A phenylalanine, flat and oily, sits among acidic and basic side chains at the site we are studying. It belongs to our target, an HD domain-containing protein from a marine sediment metagenome, and our binder is a nanobody of 117 residues.

Target sequence: MKKNVKELENLIKKVKEYNPNVDHQIITKAFNLAREKHDGQLRESGDPFISHPLGVANIVADLKLDTTSIVCSILHDIIEDTDISLSYVEKEFGKIAAIIVDGLTKINKISFETVEEEQAENLRKMMIAMSEDIRIILIKLSDRLHNMRTLSALSLERQKIKAKETIDIFIPLAHRLGISQVQRELEEKSRKMLLR

Starting nanobody: QVQLVESGGGLVQSGDSLRLSCTASGRTSSISTMGWYRQAPGKRRELVADITTRGRTNYADSVKGRFTISRDNTKDTVYLQMNSLKPEDTAVYYCNAARSHNGLAYWGKGTQVTVSS

Here is the predicted structure of the unmutated complex.
């Protein structure tokens, strides 16, 4: 509990470096909601689940993205994994945040362990889901990078599945969007996993 | 938001078979991996077997050839067929489900399996 509060303070300090006028209170509000609603949830590593939204938010901050992107990265799993509704997100964080969180929720439902014919349809579904706001795909790429950084808790077979998804789907998207720092790390981690 | 209910545990003799089942309910649409862990008294919880939506399986070395995991995606149910049971298989068996996109894990309350000689 106190560790993730320190991580929030470090996140806000990082965001202030490129956005001195950041509304740190809205970021704290999002964090407190996510911490409350994910309470008792665990990652496969055994870590408190809140470590994932914070990890994604840190990557989003490294990309120097806006406050709305930080808030939405903290909240990005809240609809799928808690009892929070999309209307609640809209009420508390605004329409734009709700659009972004909704898009991320829709992308998370798409299965990428599929045959070639289904991959084209899944790419189409993902493109439709992210069409509302470019921040949707930027946060999703950050989400994927955090997952690739934290693969060790998964069985080797599942790690290889994640690496193949990353190579087939997410690396091409990062390349198309010109996000070379994310693209390079995704490539390195995927190659490392498949050489095993 | 996901509840897991195990069944099928019990007391059996060495060499016997048991079949465990676990059904997931709630927001199950993004669960990609279901499986079984076990914990014997005084030991750490260990993976026994898991299976993805597409049927890819993984087994602990100690159970390969004796245990078979399977999954019915229409019922959100995973099964563990345990053959040639040994006293060393005695443990509480926990159902586990994980979301692929973020590593969120859910656990059942467990079912006791006891194998006597």
């Amino acid at each position: 509990m106190k560790k993730n509060v320190k991580e929030l303070e470090n996140l806000i300090k990082k965001v202030k470096e490129y956005n001195p006028n950041v509304d740190h209170q809205i970021i704290t509000k999002a964090f407190n909601l996510a911490r409350e609603k994910h309470d008792g949830q665990l990652r496969e590593s055994g870590d408190p689940f809140i470590s994932h939204p914070l990890g994604v938010a840190n990557i989003v901050a490294d990309l120097k993205l806006d406050t709305t992107s930080i808030v939405c990265s903290i909240l990005h799993d809240i609809i799928e994994d808690t009892d929070i509704s999309l209307s609640y997100v809209e009420k508390e964080f605004g329409k734009i945040a709700a659009i972004i969180v909704d898009g991320l929720t829709k992308i998370n439902k798409i299965s990428f362990e599929t045959v070639e014919e289904e991959q084209a349809e899944n790419l189409r579904k993902m493109m439709i889901a992210m069409s509302e706001d470019i921040r949707i795909i930027l946060i999703k790429l950050s989400d994927r990078l955090h997952n690739m950084r934290t693969l060790s808790a998964l069985s080797l077979e599942r790690q290889k599945i994640k690496a193949k998804e990353t190579i087939d789907i997410f690396i091409p998207l990062a390349h198309r969007l010109g996000i070379s720092q994310v693209q390079r790390e995704l490539e390195e981690k995927s190659r490392k996993m498949l050489l095993r | 938001q996901v509840q897991l209910v195990e069944s099928g545990g019990g007391l059996v003799q060495s060499g016997d078979s048991l079949r465990l089942s676990c059904t997931a309910s709630g927001r199950t649409s993004s669960i990609s991996t279901m499986g079984w862990y076990r914990q014997a008294p005084g030991k750490r919880r260990e993976l026994v077997a898991d299976i993805t939506t597409r049927g890819r399986t993984n087994y602990a070395d100690s159970v390969k050839g004796r245990f078979t995991i399977s999954r019915d995606n229409t019922k959100d149910t995973v099964y563990l067929q345990m053959n040639s049971l040994k006293p060393e298989d005695t443990a509480v068996y926990y159902c586990n489900a994980a979301r692929s996109h973020n590593g969120l894990a859910y656990w059942g309350k467990g079912t006791q399996v006891t194998v006597s000689s």

All structures and mutation effects here are inferred from a model's predictions, not measured. Numbering runs sequentially along each chain and follows no antibody scheme. Every mutation is made in the incumbent, the best nanobody so far.

Problem: Do S29E, T52H and H101Y together weaken or strengthen the binder's grip?

Solution: They are predicted to weaken it, so we keep the starting design. In CDR3, H101 hydrogen-bonds to target D77 and rests against target N108, whereas binder S29 and T52 make little contact. The mutant cannot be placed reliably on the target. Tyrosine may fit poorly in histidine's polar niche, but no mutation is tested alone.

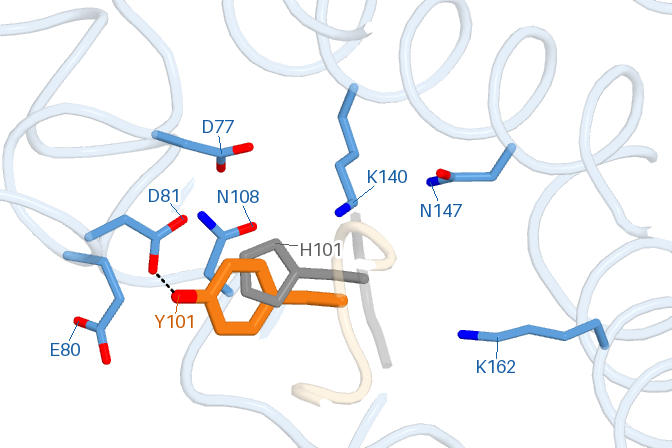
H101Y, with the old side chain gray, the new one orange, and target residues including D77, N108 and N147 blue. Throughout, dashed lines are the polar contacts of just the one model drawn; only those that persist from model to model count as bonds in the text.

Problem: Do A98L, S100W and G103E, all in CDR3, make the association less stable?

Solution: No, the modelled association becomes more stable, and this mutant becomes the incumbent. W100 lies against target R158, I161, K162 and E165, hydrogen-bonding to the last. E103 keeps glycine's backbone bond to target E44, forms a salt bridge with target R43 and touches target L154. L98, like the alanine, meets target E44. Larger side chains plausibly fill empty space, though we cannot divide the credit.

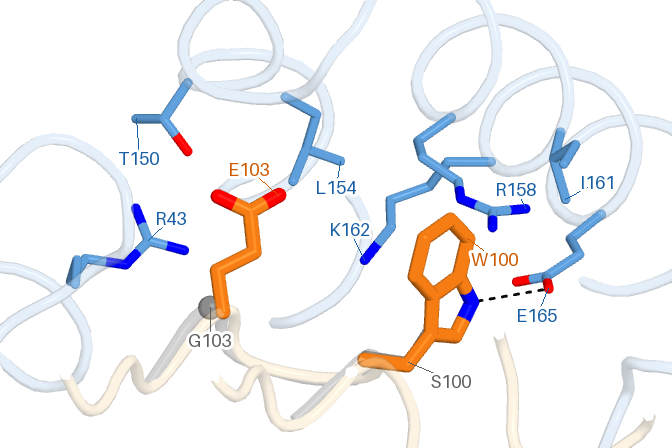
G103E and S100W beside target R43, L154, R158, I161, K162 and E165.

Problem: Is R99N predicted to strengthen or weaken binding?

Solution: Neither; predicted binding stays about the same, and R99 remains. This CDR3 arginine forms a salt bridge with target D81, while asparagine hydrogen-bonds to target E80 and D81. The acidic patch seems content with a neutral donor.

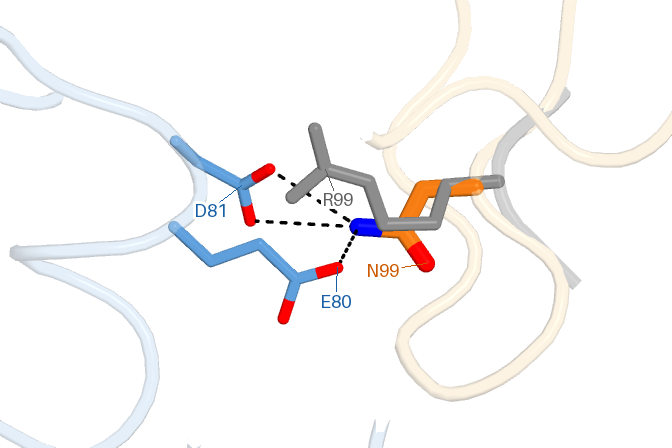
R99N beside target E80 and D81.

Problem: Can you tell me whether L104T loosens or tightens the grip?

Solution: It greatly loosens the predicted grip, so leucine stays. In CDR3, L104 nestles against target Q41, F49 and D81, of which threonine retains only F49. Several contacts with target E44 also disappear. Threonine is probably too short and polar for this space.

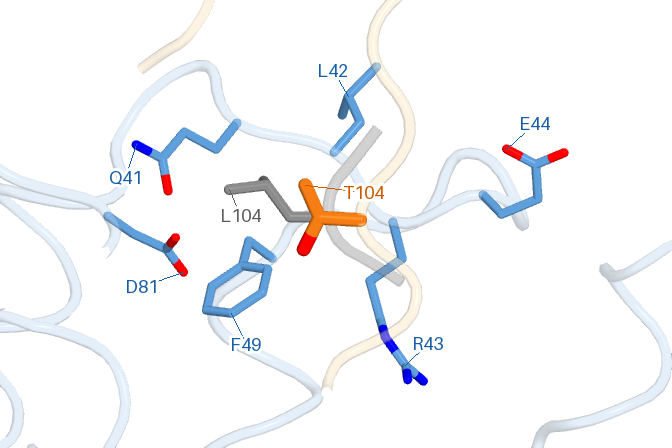
L104T among target Q41, F49 and D81.

Problem: Does T33I, in CDR1, destabilize the complex?

Solution: No, computed stability rises, and we carry I33 forward. Threonine only grazes target R158, while isoleucine settles against both that residue and target F112. An arginine has a hydrocarbon stem, and added nonpolar contact there may explain the gain.

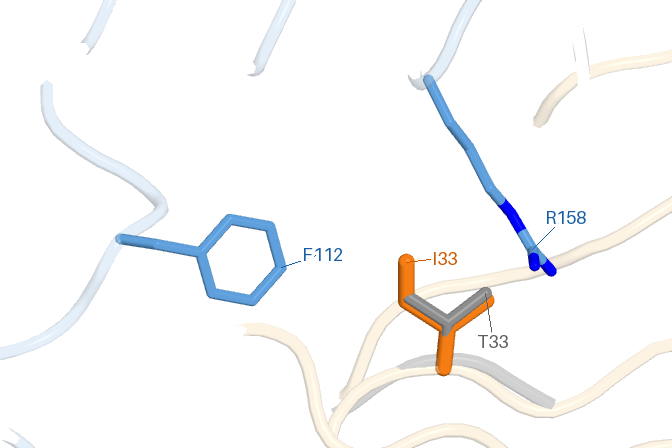
T33I with target F112 and R158.

Problem: Should we expect stronger or weaker binding from A105I?

Solution: Much weaker binding is predicted, and A105 stays. Both residues make a backbone bond from CDR3 to target L42 and touch target E44. Isoleucine adds packing against target L42 and R43, while binder N96 loses its bond to target E44 and binder I33 leaves target F112. Perhaps the bulk disturbs the wider fit: more local contact need not help.

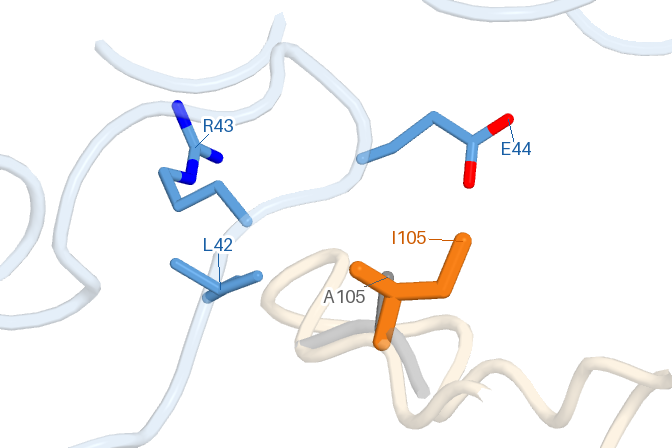
A105I alongside target L42, R43 and E44.

Problem: Does L104I weaken or strengthen the hold on the target?

Solution: It weakens the modelled hold, so we keep L104. Isoleucine still touches target F49 and D81 but misses target Q41, as threonine does. Since leucine and isoleucine are isomers, shape appears to matter as well as oiliness.

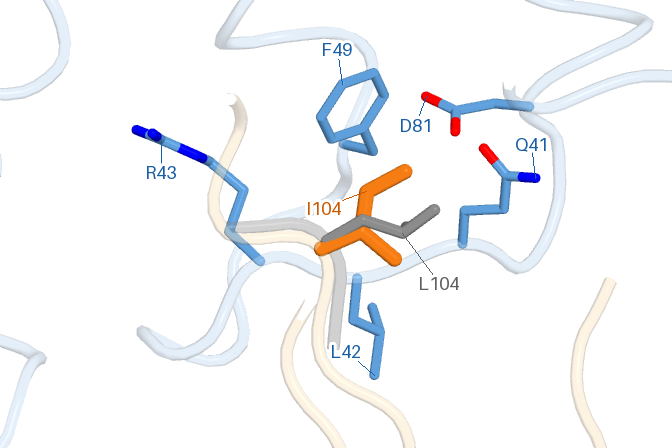
L104I among target Q41, F49 and D81.

Problem: Does N58R, in CDR2, make the association less stable?

Solution: Yes, it is predicted to be less stable, and the incumbent stands. Asparagine rests against target E157, which might seem to invite a positive charge. The new arginine instead lands near target R158, suggesting repulsion.

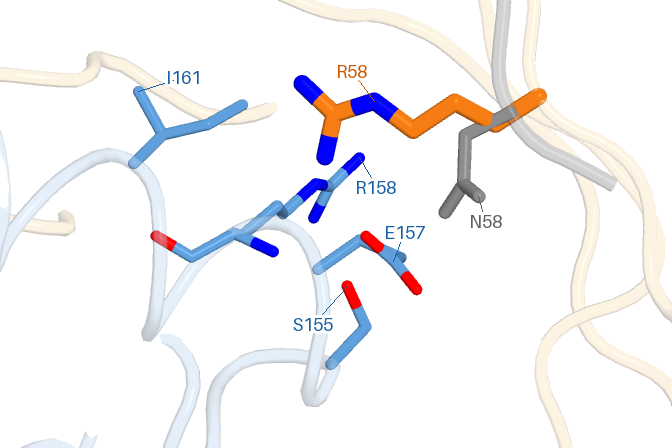
N58R near target E157 and R158.

Problem: Is E103L predicted to strengthen or weaken binding?

Solution: Neither; predicted binding hardly moves, and E103 stays. Leucine replaces the salt bridge to target R43 with packing, while keeping the contact with target L154 and the backbone bond to target E44. The charge is apparently replaceable.

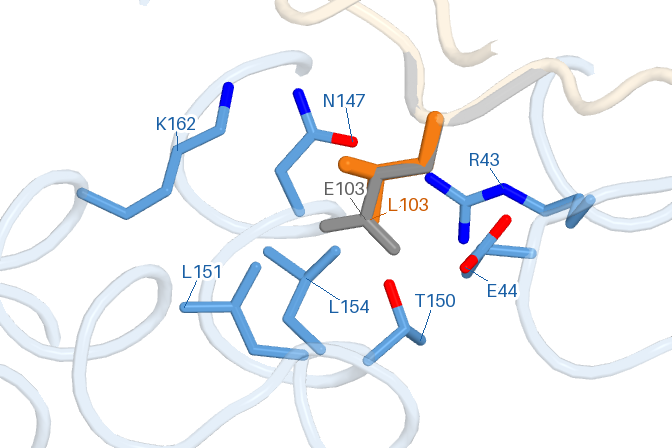
E103L with target R43, E44 and L154.

Problem: Would you say E103F loosens or tightens the grip?

Solution: It tightens the computed grip, giving a new incumbent. The salt bridge goes, but the ring lies against target R43 and L154 and extends to target N147, L151 and K162, with the backbone bond intact. Phenylalanine seems to fill a pocket that glutamate and leucine only partly occupy.

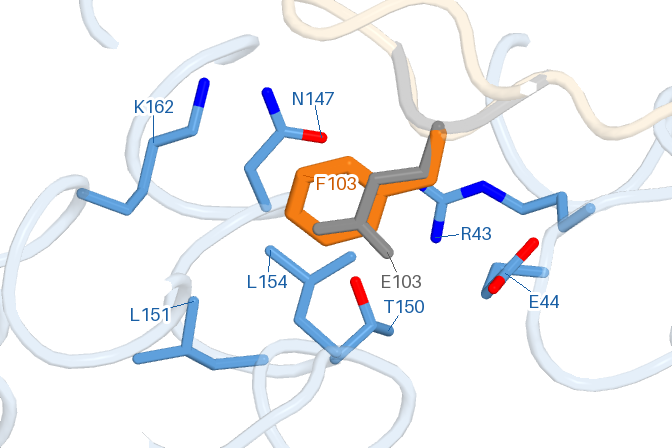
E103F among target R43, N147, L151, L154 and K162.

Problem: Do N58V, W100L and A105S together destabilize the complex?

Solution: Yes, predicted stability falls, and none is kept. V58 still touches target E157, and S105 adds a hydrogen bond to target E44. L100, however, loses tryptophan's contacts with target F112, L154, R158 and E165. That makes it the likeliest cause, though an unproven one.

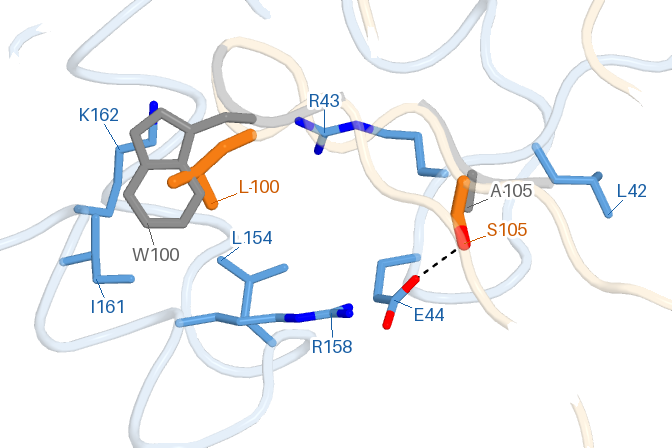
W100L and A105S with target L42, E44, R158, I161 and K162.

Problem: Is the mutant with D50T, R56S and N102L predicted to bind more strongly or more weakly?

Solution: Far more weakly, in the prediction, so the incumbent stands. In CDR2, D50 and R56 form salt bridges with target R158 and E113 respectively. In CDR3, N102 hydrogen-bonds to target D77 and D81, which leucine's side chain cannot do. Removing these polar partners is plausibly costly, but the model finds no dependable arrangement for us to inspect.

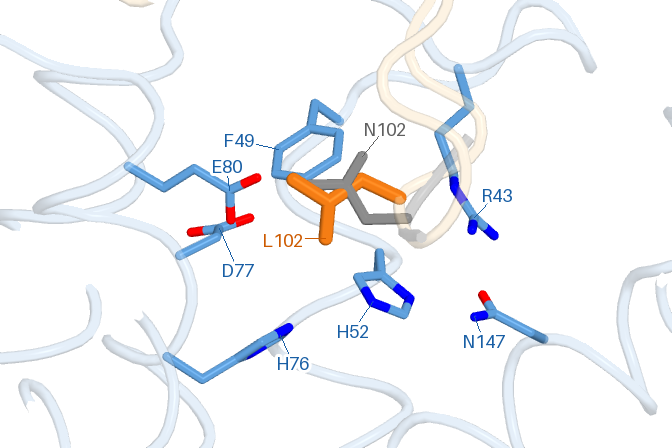
N102L near target R43, F49 and D77.

Problem: Does F103T weaken or strengthen the grip?

Solution: It weakens the predicted grip, and F103 stays. Threonine hydrogen-bonds to target R43 and still touches target L154, but no longer reaches target N147, L151 or K162. The new bond apparently cannot repay the vacated space.

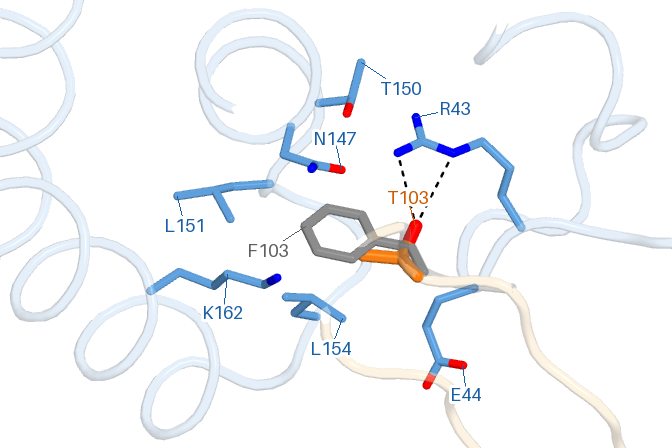
F103T among target R43, N147, L151, L154 and K162.

Problem: Do S29F and N58I make the association less stable?

Solution: No, modelled stability is about the same, and neither is adopted. Position 29 in CDR1 finds no lasting partner with either side chain. I58 keeps target E157 and adds target I161, while hydrogen bonds elsewhere come and go, perhaps evening the balance.

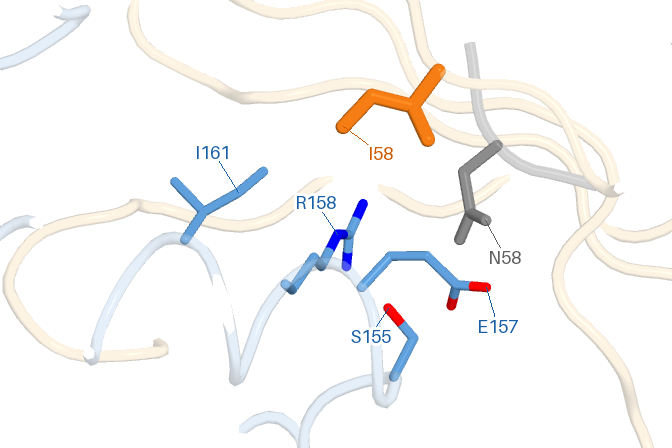
N58I near target E157, R158 and I161.

Problem: Should we expect S32D with N58I to strengthen or weaken binding?

Solution: The pair is predicted to strengthen it, and both enter the incumbent. In CDR1, D32 gives up serine's contact with target F112 and gains no steady replacement. I58 now meets target R158 as well as E157, and the binder's framework residue L47 reaches target S155. Since N58I brings no gain alongside S29F, the contacts leave the cause unsettled.

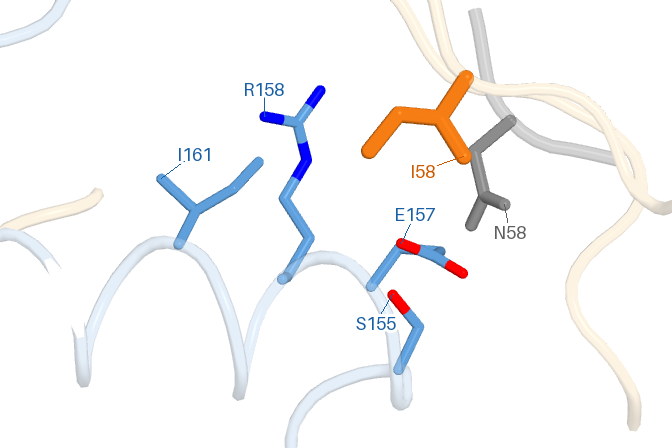
N58I near target S155, E157 and R158.

Problem: Can you tell me whether T52S, W100R and F103Y loosen or tighten the hold?

Solution: They sharply loosen the computed hold, and none is kept. S52, in CDR2, loses threonine's hydrogen bond to target E113. R100 retains only its backbone bond to target K162, and Y103 no longer touches that lysine. Binder D32 also sits near the like charge of target E113. Losing tryptophan's broad packing probably matters, but the mutations cannot be separated.

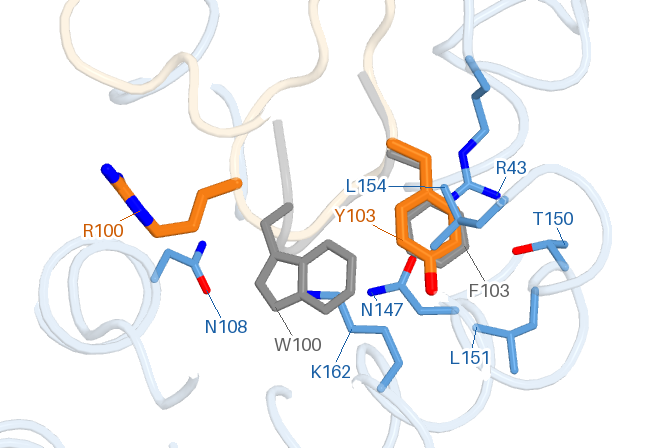
F103Y and W100R with target R43, N147, L154 and K162.

Problem: Do R56L and F103V destabilize the complex?

Solution: Yes, predicted stability drops greatly, and the incumbent stands. Position 56 only brushes the target before and after. V103 loses the ring's contacts with target N147, L151 and K162, and binder W100 slips from target L154 and E165. The resemblance to F103T suggests an underfilled pocket, without clearing R56L.

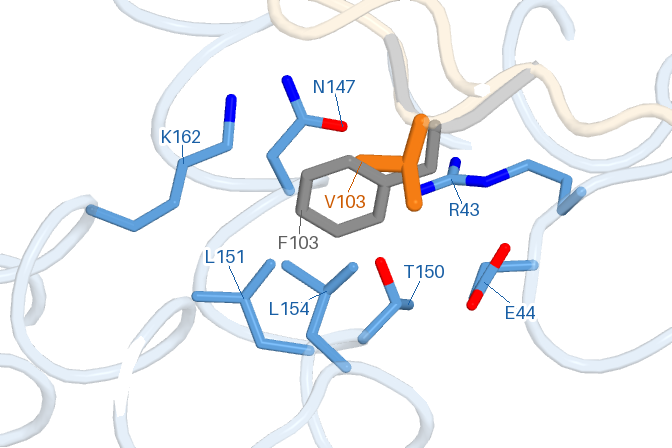
F103V among target R43, E44, N147, L151 and L154.

Problem: Are N102Q and A105P predicted to strengthen or weaken binding?

Solution: They are predicted to weaken it severely, and both are dropped. The longer Q102 keeps a hydrogen bond to target D77 but trades target D81 for E80. Proline lacks an amide hydrogen, so position 105 loses its backbone bond to target L42. Either change could contribute.

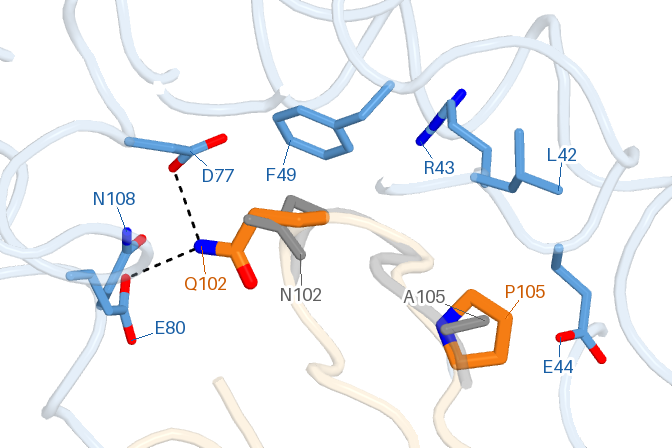
N102Q and A105P with target L42, E44, F49, D77 and E80.

The best design overall carries S32D, T33I, N58I, A98L, S100W and G103F. It has a confidently modelled interface and is predicted to bind far better than the start.

Final sequence: QVQLVESGGGLVQSGDSLRLSCTASGRTSSIDIMGWYRQAPGKRRELVADITTRGRTIYADSVKGRFTISRDNTKDTVYLQMNSLKPEDTAVYYCNALRWHNFLAYWGKGTQVTVSS

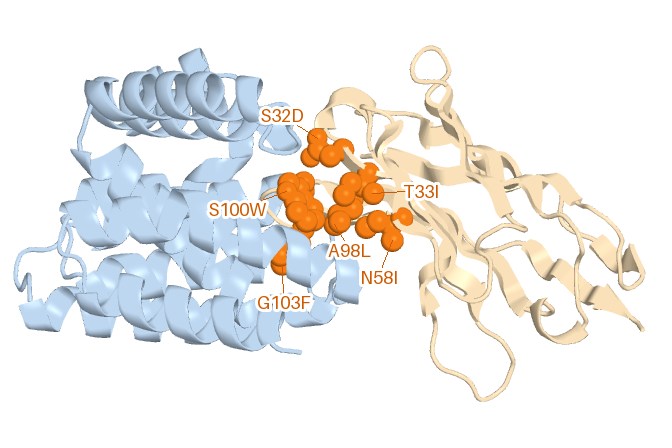
The whole final complex, with the target pale blue, the binder pale orange, and side chains that differ from the start as orange spheres.

What, then, does this target want? The predictions favor a CDR3 that lays its backbone along target L42, R43 and E44 and fills the neighboring space with rings. Phenylalanine at binder position 103, reaching target N147, L151 and K162, has the most direct support. Tryptophan at 100, spread from target L154 to E165, looks valuable too, though it is only ever changed in combination.

They also favor leucine at binder position 104, a small alanine at 105 and isoleucine at 33 against target R158, with weaker evidence for isoleucine at 58. Facing the target's acidic D77, E80 and D81, the preferred design keeps hydrogen-bond donors at binder positions 99, 101 and 102.

What should we avoid in the binder? The predictions disfavor threonine or isoleucine at 104, isoleucine at 105, a short side chain at 103 and arginine at 58. Less certainly, they warn against proline at 105 and against stripping away the polar side chains that meet the target's charges.